# Shaping a nanobody against S-adenosylmethionine decarboxylase

The target is a bacterial S-adenosylmethionine decarboxylase, an enzyme of polyamine synthesis. The site spans helices and neighbouring loops, with a mix of aromatic, polar and charged side chains.

Target sequence: MSSYWGYHLMLDCSGCNDNISERSVIYFFIKDLVKQIDMVAAGEPIIEHLLPGDPKQGYSLMQLITTSNICAHFMDLDGTAYFDIFSCKEYDIDLAQKIVQEYFAPEKMRVNFITRHAD

Starting nanobody: EVQLVESGGGLVQPGRSLTLSCAASGFTFSDFPMGWYRQAPGKQRELVAAIRDEDPYYADSVKGRFTISRDNAKNSIYLQMNSLRPEDTALYYCARLNIGAGKPRKRVWGQGTQVTVSS

Computed backbone of the complex, before any changes:
């Protein structure tokens, strides 16, 4: 029996390329990420452009997976993006970072990883 | 040298159909998502449809009327346009998207093919 329930990887990115403002690229990103880290999507991803006219405007991504969820928030005006990859199934955290790098090419990525357990 | 060559544009009556083709060369075609964009006079270029492998993405304005497809053996993508409207009148561009092959690449455009929907 594992001493933890699940993985939670948080990626805070700055200096991202223009793909953060392209709905189709975000769509292909989440399909690719889910497949590559061996997860199963539960329904279609939600991708919405939020807060038009606000300094924090941009796309938000929500993808339910059978083992929890993947979320991300992309900031049009300052080129930052924030990722949550939460799953009770183990996944390759280095691969997840590589896929984010491939799609959005951040100049800087802060990485926080924790195991989740209710005890 | 990367080259994208569109064809199949023309003048058609409203309600009719047209198929656009894009032949690609100079890169490993199967590694890249591809897309169709359009630009009407006085308007910004907009995404119409995109495809990675067999996963299509459509702009809301064309969903249900247009179908994108790809044939990796022929290094080609296609856009089947049904139920055409005057508002679909535009110069249509093929594009290689700014992702693929393990790192971001420059988006590459074709020369465009004109579609005119008019009585």
């Amino acid at each position: 029996m594992s001493s933890y329930w699940g993985y939670h990887l948080m990626l805070d990115c700055s200096g991202c390329n223009d793909n953060i403002s392209e709905r189709s690229v975000i769509y292909f990103f989440i399909k690719d990420l889910v497949k590559q880290i061996d997860m199963v999507a539960a329904g279609e991803p939600i991708i919405e452009h939020l807060l038009p006219g606000d300094p924090k405007q941009g796309y938000s991504l929500m993808q339910l997976i059978t083992t929890s969820n993947i979320c991300a928030h992309f900031m049009d005006l300052d080129g930052t993006a924030y990722f949550d990859i939460f799953s009770c199934k183990e996944y390759d955290i280095d691969l997840a970072q590589k896929i984010v790098q491939e799609y959005f090419a951040p100049e800087k990525m802060r990485v926080n990883f924790i195991t989740r357990h209710a005890d | 040298e990367v080259q994208l060559v569109e064809s199949g544009g023309g003048l058609v009556q409203p309600g009719r159909s047209l198929t656009l083709s894009c032949a690609a060369s100079g890169f490993t075609f199967s590694d890249f998502p591809m897309g169709w964009y359009r630009q009407a006079p006085g308007k910004q270029r907009e995404l119409v449809a995109a495809i990675r492998d067999e996963d299509p993405y459509y702009a809301d304005s064309v969903k249900g009327r247009f179908t994108i497809s790809r044939d990796n053996a022929k290094n080609s993508i296609y856009l089947q346009m049904n139920s055409l409207r005057p508002e679909d009148t535009a110069l249509y561009y093929c594009a290689r998207l700014n992702i693929g092959a393990g790192k971001p690449r420059k988006r590459v455009w074709g020369q465009g093919t004109q579609v005119t929907v008019s009585s």

Every structure here, and every gain, loss or tie, is computed rather than measured. Residues are numbered sequentially along each chain, not by an antibody scheme. Each mutant makes swaps in the working design, the best nanobody so far, and is compared with it.

## The CDR2 and CDR3 surfaces

Problem: Ile99 in the binder's CDR3 rests against target Val25 and Tyr103. Is the I99Y mutant a poorer binder than the starting design?

Solution: No, it is predicted to be equivalent, and the swap is not kept. The pose shifts, with Tyr99 retaining Val25 but leaving Tyr103, so the larger ring seems to bring no net gain here.

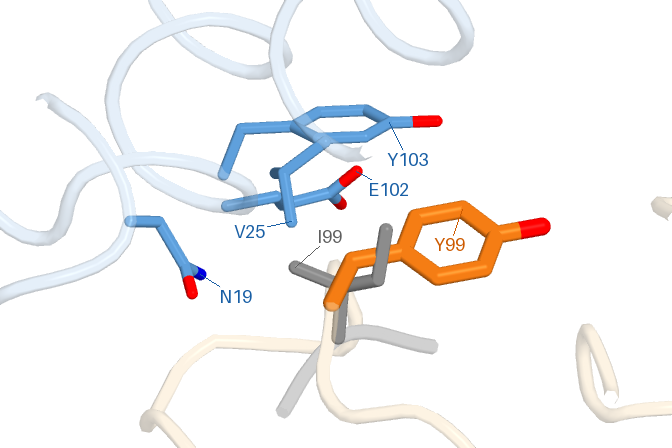
I99Y (old side chain gray, new orange) with target Asn19, Val25, Glu102 and Tyr103 (blue). Here and below, any dashes link polar atoms that lie close in one sampled model; only those that persist from model to model count as bonds in the text.

Problem: Ala50 in CDR2 lies against target Phe28, and Asn98 in CDR3 makes a backbone hydrogen bond to target Asn19. Does A50G/N98D render the binder less effective?

Solution: Yes, it is modelled as less effective, and no reliable pose emerges. Losing a methyl group beside Phe28 or adding negative charge near the target's acidic loop could each be responsible.

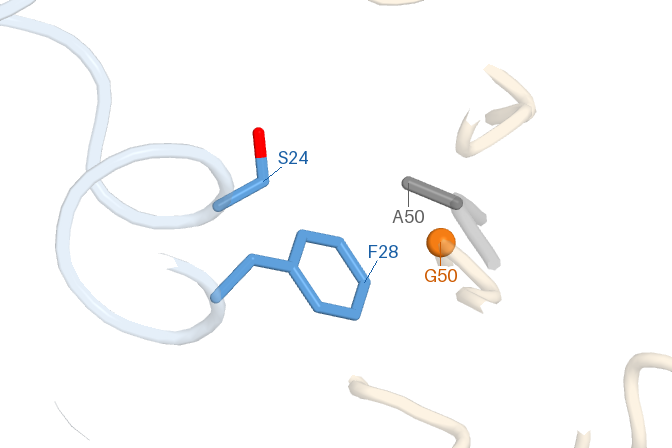
A50G with target Ser24 and Phe28.

Problem: Ile51 in CDR2 only grazes target Phe28. Is I51Y worth synthesizing for tighter binding?

Solution: No, it is predicted to bind worse, and its placement is uncertain. So faint a contact explains little; tyrosine may instead disturb the nanobody's own packing beneath CDR2.

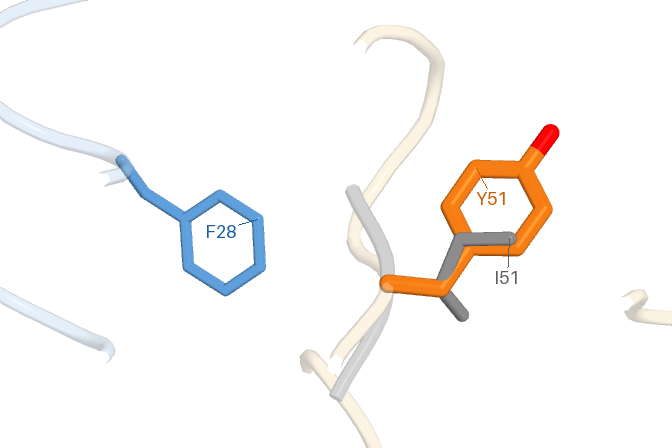
I51Y with target Phe28.

Problem: Arg107 in CDR3 forms a salt bridge with target Glu22. How would R107Y change the interaction?

Solution: It is expected to make little difference, and arginine stays. Tyr107 brushes target Asn19, Glu22 and Val25, while binder Ile99 gains packing against target Phe28, perhaps offsetting the lost charge pair.

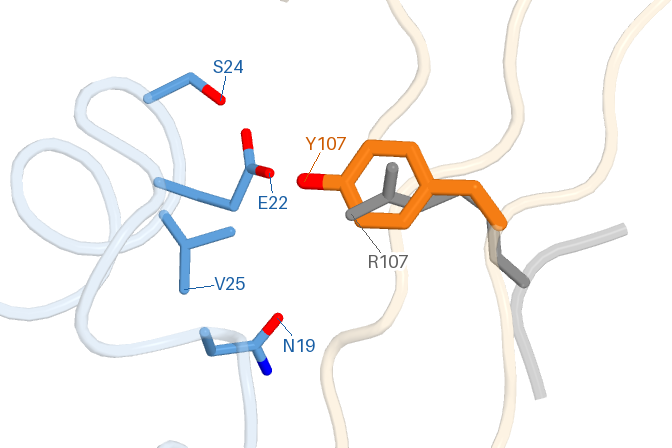
R107Y with target Asn19, Glu22, Ser24 and Val25.

Problem: Arg52 in CDR2 lies on target Phe28 and hydrogen-bonds to Tyr103, while Leu97 in CDR3 skims target Ser24 and Phe28. In which direction does R52K/L97I shift affinity?

Solution: Upward, by prediction, and this becomes the working design. Lys52 keeps the Phe28 contact without the hydrogen bond, and Ile97 just reaches target Val25. These contacts do not explain the gain, and neither swap can be credited alone.

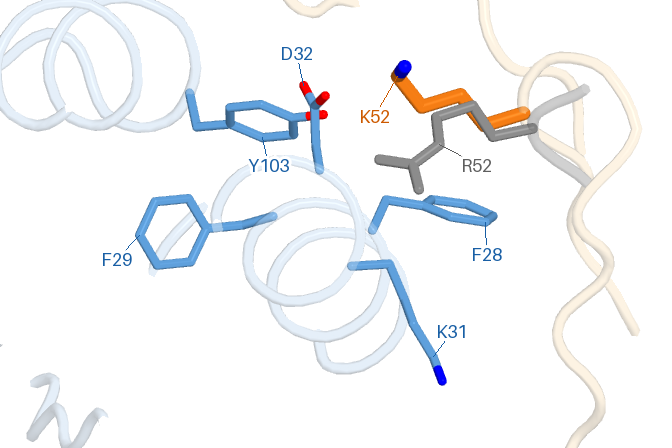
R52K with target Phe28, Asp32 and Tyr103.

## Around the target's exposed tyrosines

Problem: Binder Ile99 now sits against target Glu102 and Tyr103. If I99H were the only difference, would binding remain the same?

Solution: No, computed binding falls sharply, and the mutant has no dependable pose. Histidine's compact, polar ring may be a poor substitute for a hydrophobic surface beside Tyr103.

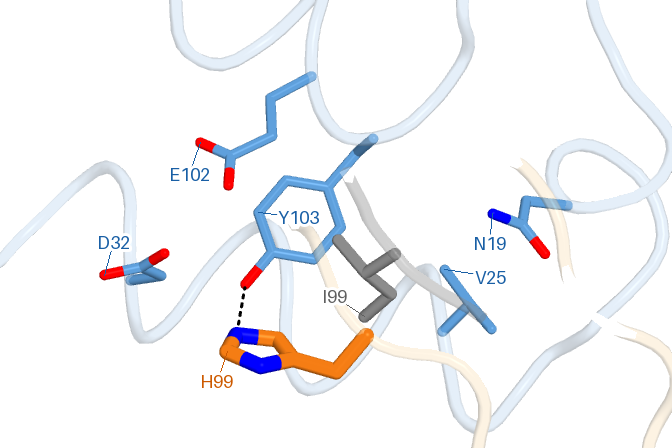
I99H with target Val25, Glu102 and Tyr103.

Problem: Tyr57 in CDR2 spreads across target Arg23, Ser24, Tyr27 and Phe28, and binder Ile99 meets target Glu102 and Tyr103. Is Y57D/I99E a poorer binder than the working design?

Solution: Yes, it is predicted to be poorer. Asp57 forms a salt bridge with Arg23 and touches Tyr27; Glu99 keeps Tyr103 and makes a backbone hydrogen bond to target Asn19. Binder Lys52 gains a hydrogen bond to Tyr103, the backbone bond with Glu102 passes from binder Gly100 to Ala101, and binder Leu47 leaves Ser24. The new polar links apparently cannot repay the lost packing and the cost of drawing charges out of water.

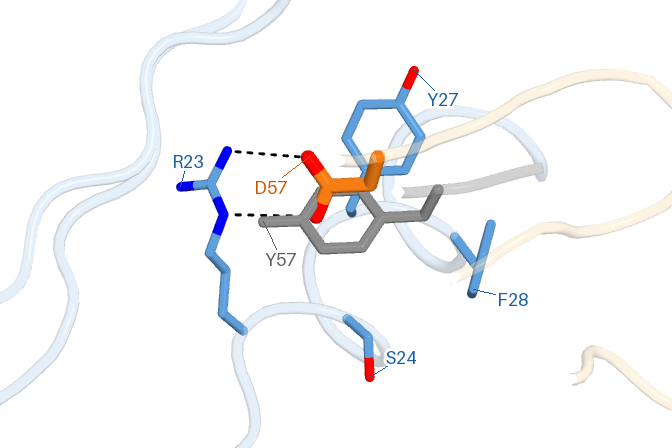
Y57D with target Arg23, Ser24, Tyr27 and Phe28.

Problem: With R52K/L97I in place, binder Ile99 still contacts target Glu102 and Tyr103. Does I99Y render this binder less effective?

Solution: No, it is modelled as more effective, and Tyr99 is carried forward. It holds both contacts, while binder Lys52 reaches Tyr103 and framework Tyr37 hydrogen-bonds to target Glu22. The broad ring may seat the whole interface better. The same swap is neutral in the starting design, so its value depends on the surrounding sequence.

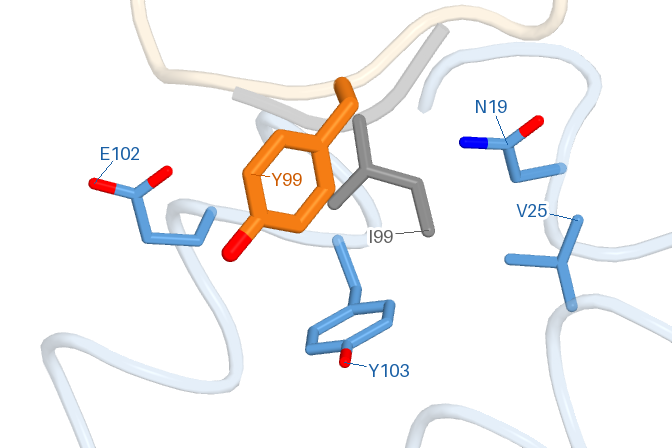
I99Y with target Asn19, Val25, Glu102 and Tyr103.

Problem: Binder Ile51 grazes target Phe28, and binder Tyr57 covers target Arg23, Ser24, Tyr27 and Phe28. Is I51W/Y57D worth making for tighter binding?

Solution: No, it is expected to bind far worse, with no convincing pose. Aspartate removes a broad packing surface, and tryptophan may crowd the base of CDR2; their shares cannot be separated.

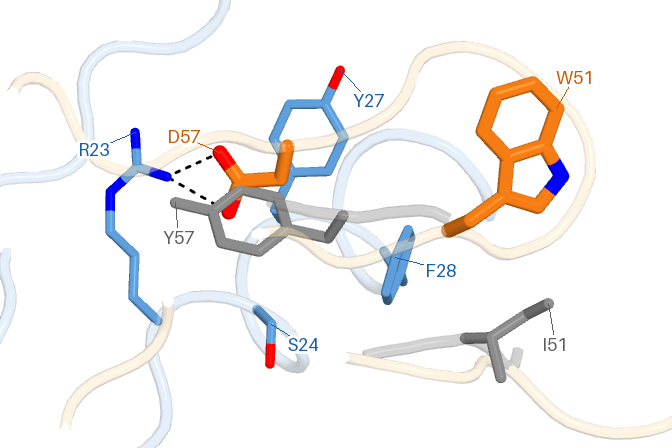
I51W/Y57D with target Arg23, Ser24, Tyr27 and Phe28.

Problem: In CDR3, Gly100 shares a backbone-to-backbone hydrogen bond with target Glu102, while Arg105 bonds to the backbone of target Gly15 and leans on Asn17. How would G100D/R105H change the interaction?

Solution: It is predicted to weaken it greatly, leaving the placement unresolved. Aspartate may restrict the loop and repel Glu102, while histidine probably lacks arginine's reach.

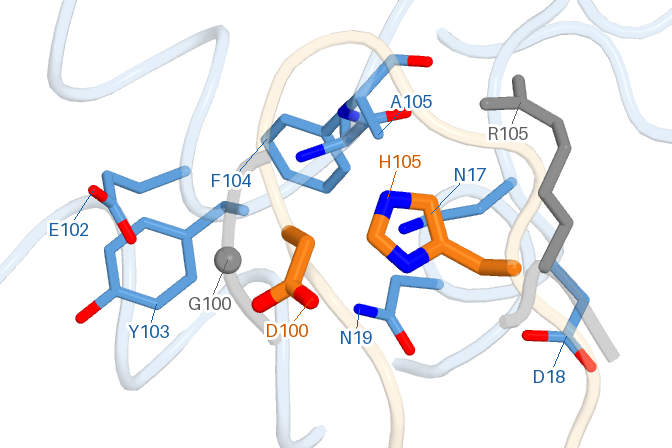
G100D/R105H laid onto the earlier design's pose, with target Asn17, Asp18, Glu102 and Tyr103.

Problem: Binder Tyr57 lies along target Arg23, Ser24, Tyr27 and Phe28. Which way does Y57L move affinity?

Solution: Steeply downward, by prediction. The pose shifts, Leu57 retains only Ser24 and Tyr27, and binder Lys52 loses target Tyr103. This single swap suggests that hydrophobicity is not enough: the helix seems to suit a long, flat ring.

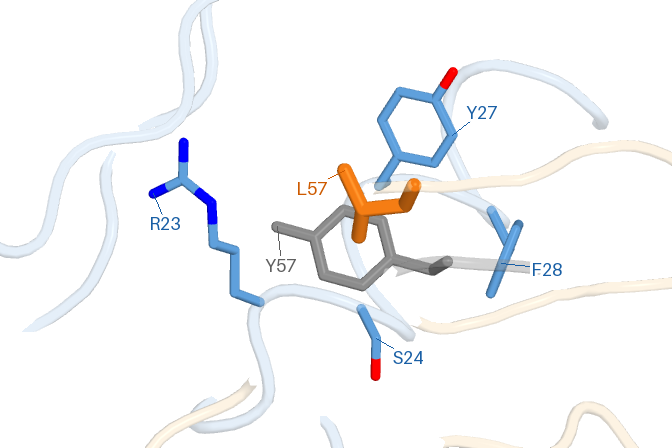
Y57L with target Arg23, Ser24, Tyr27 and Phe28.

## The target's acidic loop

Problem: Binder Ile51 lightly touches target Phe28, and binder Arg107 now forms salt bridges with target Asp18 and Glu22, also packing against the latter. With I51V/R107Q as the only difference, would binding stay the same?

Solution: No, computed binding drops heavily, and no trustworthy pose is found. Neutral glutamine cannot form those salt bridges. Yet the earlier R107Y is tolerated, so either the charge matters more in this design or trimming Ile51 contributes.

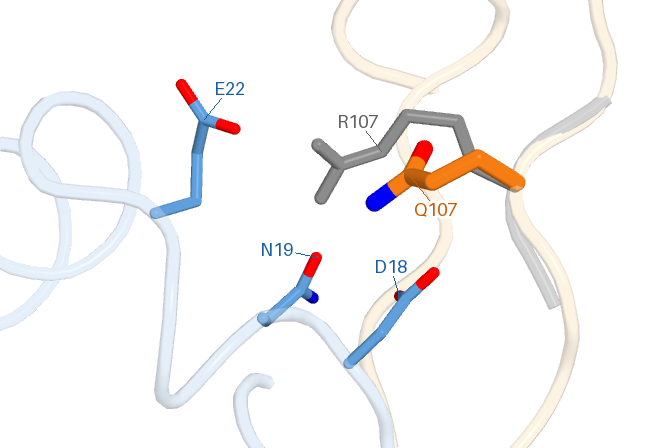
R107Q laid onto the earlier design's pose, with target Asp18, Asn19 and Glu22.

Problem: Binder Asn98 hydrogen-bonds to target Asp18 and, through its backbone, to Asn19; binder Tyr99 covers target Glu102 and Tyr103. Is N98G/Y99L a poorer binder?

Solution: Yes, it is modelled as poorer. In a shifted pose, Gly98 hardly reaches Asn19 and Leu99 keeps only Tyr103. Binder Pro33 gains target Phe28, but binder Tyr37, Lys52 and Tyr57 lose their respective links to target Glu22, Tyr103 and Ser24. A looser, less bulky CDR3 may unsettle distant contacts.

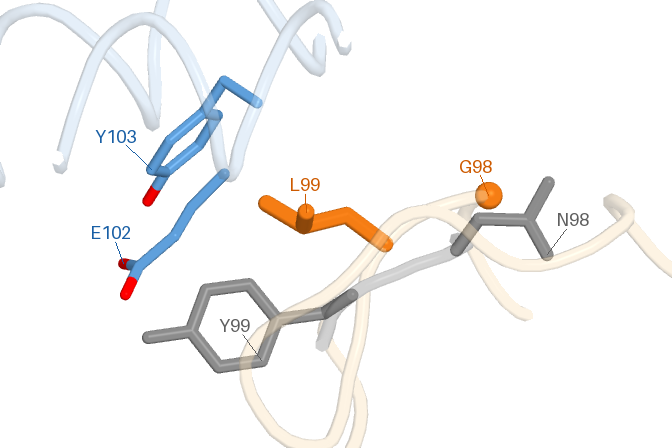
N98G/Y99L with target Glu102 and Tyr103, the old binder laid onto the new pose.

## The aromatic face around target Phe28

Problem: Pro33 in CDR1 has no consistent target contact in the working design, and Ala101 in CDR3 skims target Gln101 and Glu102. Does P33I/A101R make the binder less effective?

Solution: No, it is predicted to be more effective, and both swaps are kept. Ile33 settles against target Phe28, while Arg101 only brushes Glu102. Binder Lys52 and Arg107 lose packing against target Tyr103 and Glu22, respectively. Better cover of Phe28 is a plausible reason for the gain, though arginine's attraction to Glu102 could also contribute.

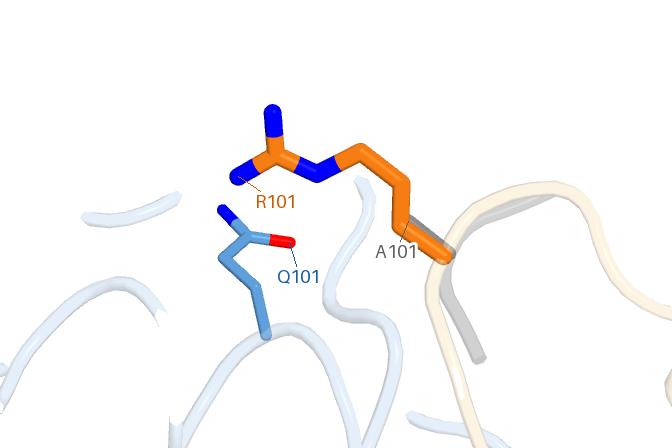
A101R with target Gln101.

Problem: Binder Lys52 rests on target Phe28, and Lys106 in CDR3 has no stable partner on the target. Is K52Y/K106L worth synthesizing for tighter binding?

Solution: No, it is expected to bind worse. Tyr52 keeps Phe28, and Leu106 meets target Asn17 and Asp18. Binder Leu47 gains target Ser24, and binder Arg107 replaces Tyr37 in packing against target Glu22. The added contacts do not explain the decline; removing positive charges near an acidic surface might.

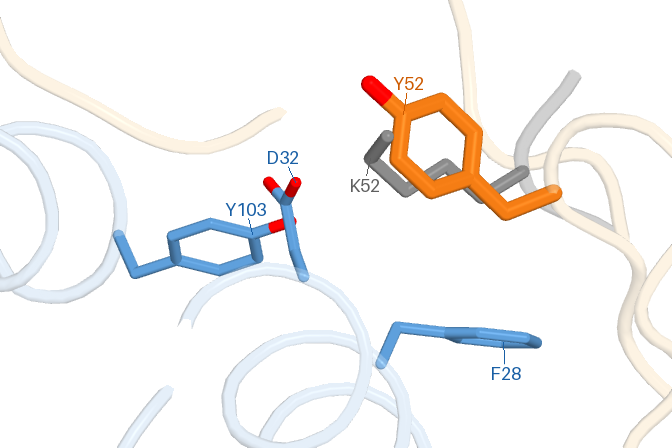
K52Y with target Phe28, Asp32 and Tyr103.

Problem: Binder Lys52 contacts target Phe28, and binder Tyr99 contacts target Glu102 and Tyr103. How would K52Y/Y99L change the interaction?

Solution: The modelled interaction is much weaker. Tyr52 still meets Phe28, but Leu99 holds only Tyr103, and binder Tyr37 stops packing against target Glu22. Leucine again appears unable to cover Glu102, although the lost lysine may matter too.

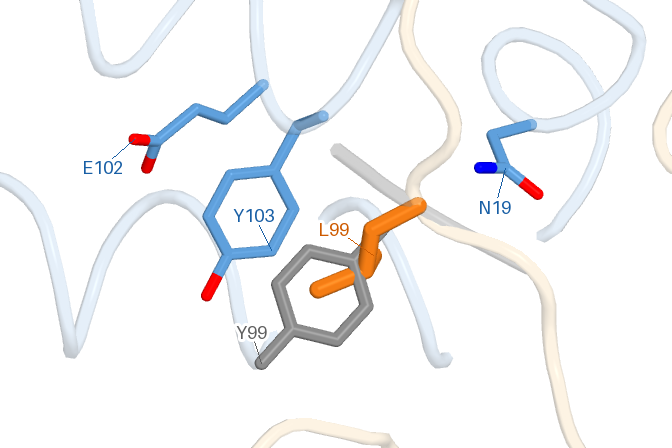
Y99L with target Asn19, Glu102 and Tyr103.

Problem: Binder Tyr57 spans target Arg23, Ser24, Tyr27 and Phe28, while binder Tyr99 spans target Glu102 and Tyr103. In which direction does Y57L/Y99L shift affinity?

Solution: Far downward, by prediction. Leu57 loses Arg23 and Leu99 loses Glu102, each keeping its other partners. Binder Gly100 also loses its backbone bond with Glu102, though binder Asp55 gains Phe28. The smaller side chains probably leave both patches incompletely covered.

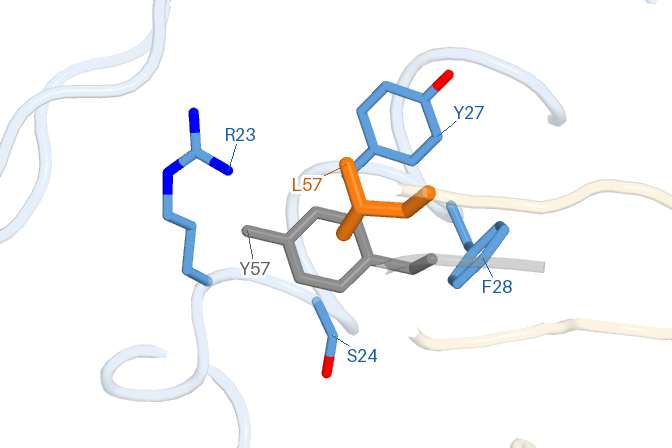
Y57L with target Arg23, Ser24, Tyr27 and Phe28.

## The whole interface

The best design overall carries P33I/R52K/L97I/I99Y/A101R. It is predicted to bind far better than the start, with moderate confidence in its modelled interface.

Final sequence: EVQLVESGGGLVQPGRSLTLSCAASGFTFSDFIMGWYRQAPGKQRELVAAIKDEDPYYADSVKGRFTISRDNAKNSIYLQMNSLRPEDTALYYCARINYGRGKPRKRVWGQGTQVTVSS

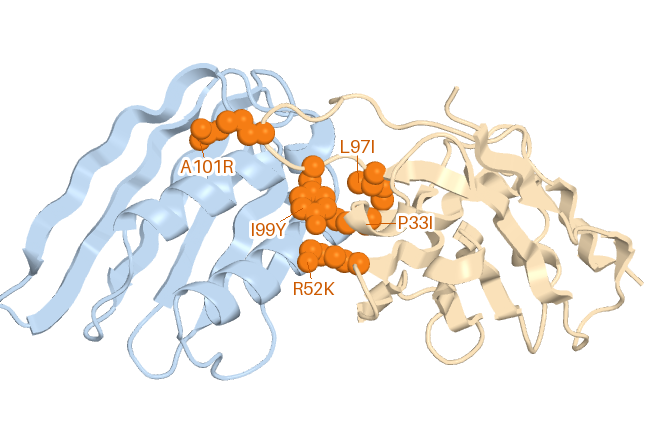
The final complex, with the target pale blue, the binder pale orange and side chains that differ from the start as orange spheres.

The predictions favor a binder with tyrosines at 57 and 99, the first lying along the target helix from Arg23 to Phe28 and the second over target Glu102 and Tyr103. Target Phe28 takes nonpolar contact from binder Ile33, Ala50 and the chain of Lys52. Ile33 and Lys52 arrive with Arg101 and Ile97, respectively, so the evidence supports them as pairs.

Polar contacts surround this packing. Binder Asn98 and Gly100 make backbone hydrogen bonds with target Asn19 and Glu102, binder Arg105 reaches the backbone of target Ala105, and binder Tyr37 and Arg107 engage target Glu22.

The predictions disfavor leucine at binder position 57, histidine at 99 and tyrosine at 51. Less directly, paired swaps argue against leucine at 99, new acidic side chains and stripping positive charge from the later designs. An extra contact alone is no assurance of better predicted binding, and a neutral swap can merit another try once the surrounding sequence changes.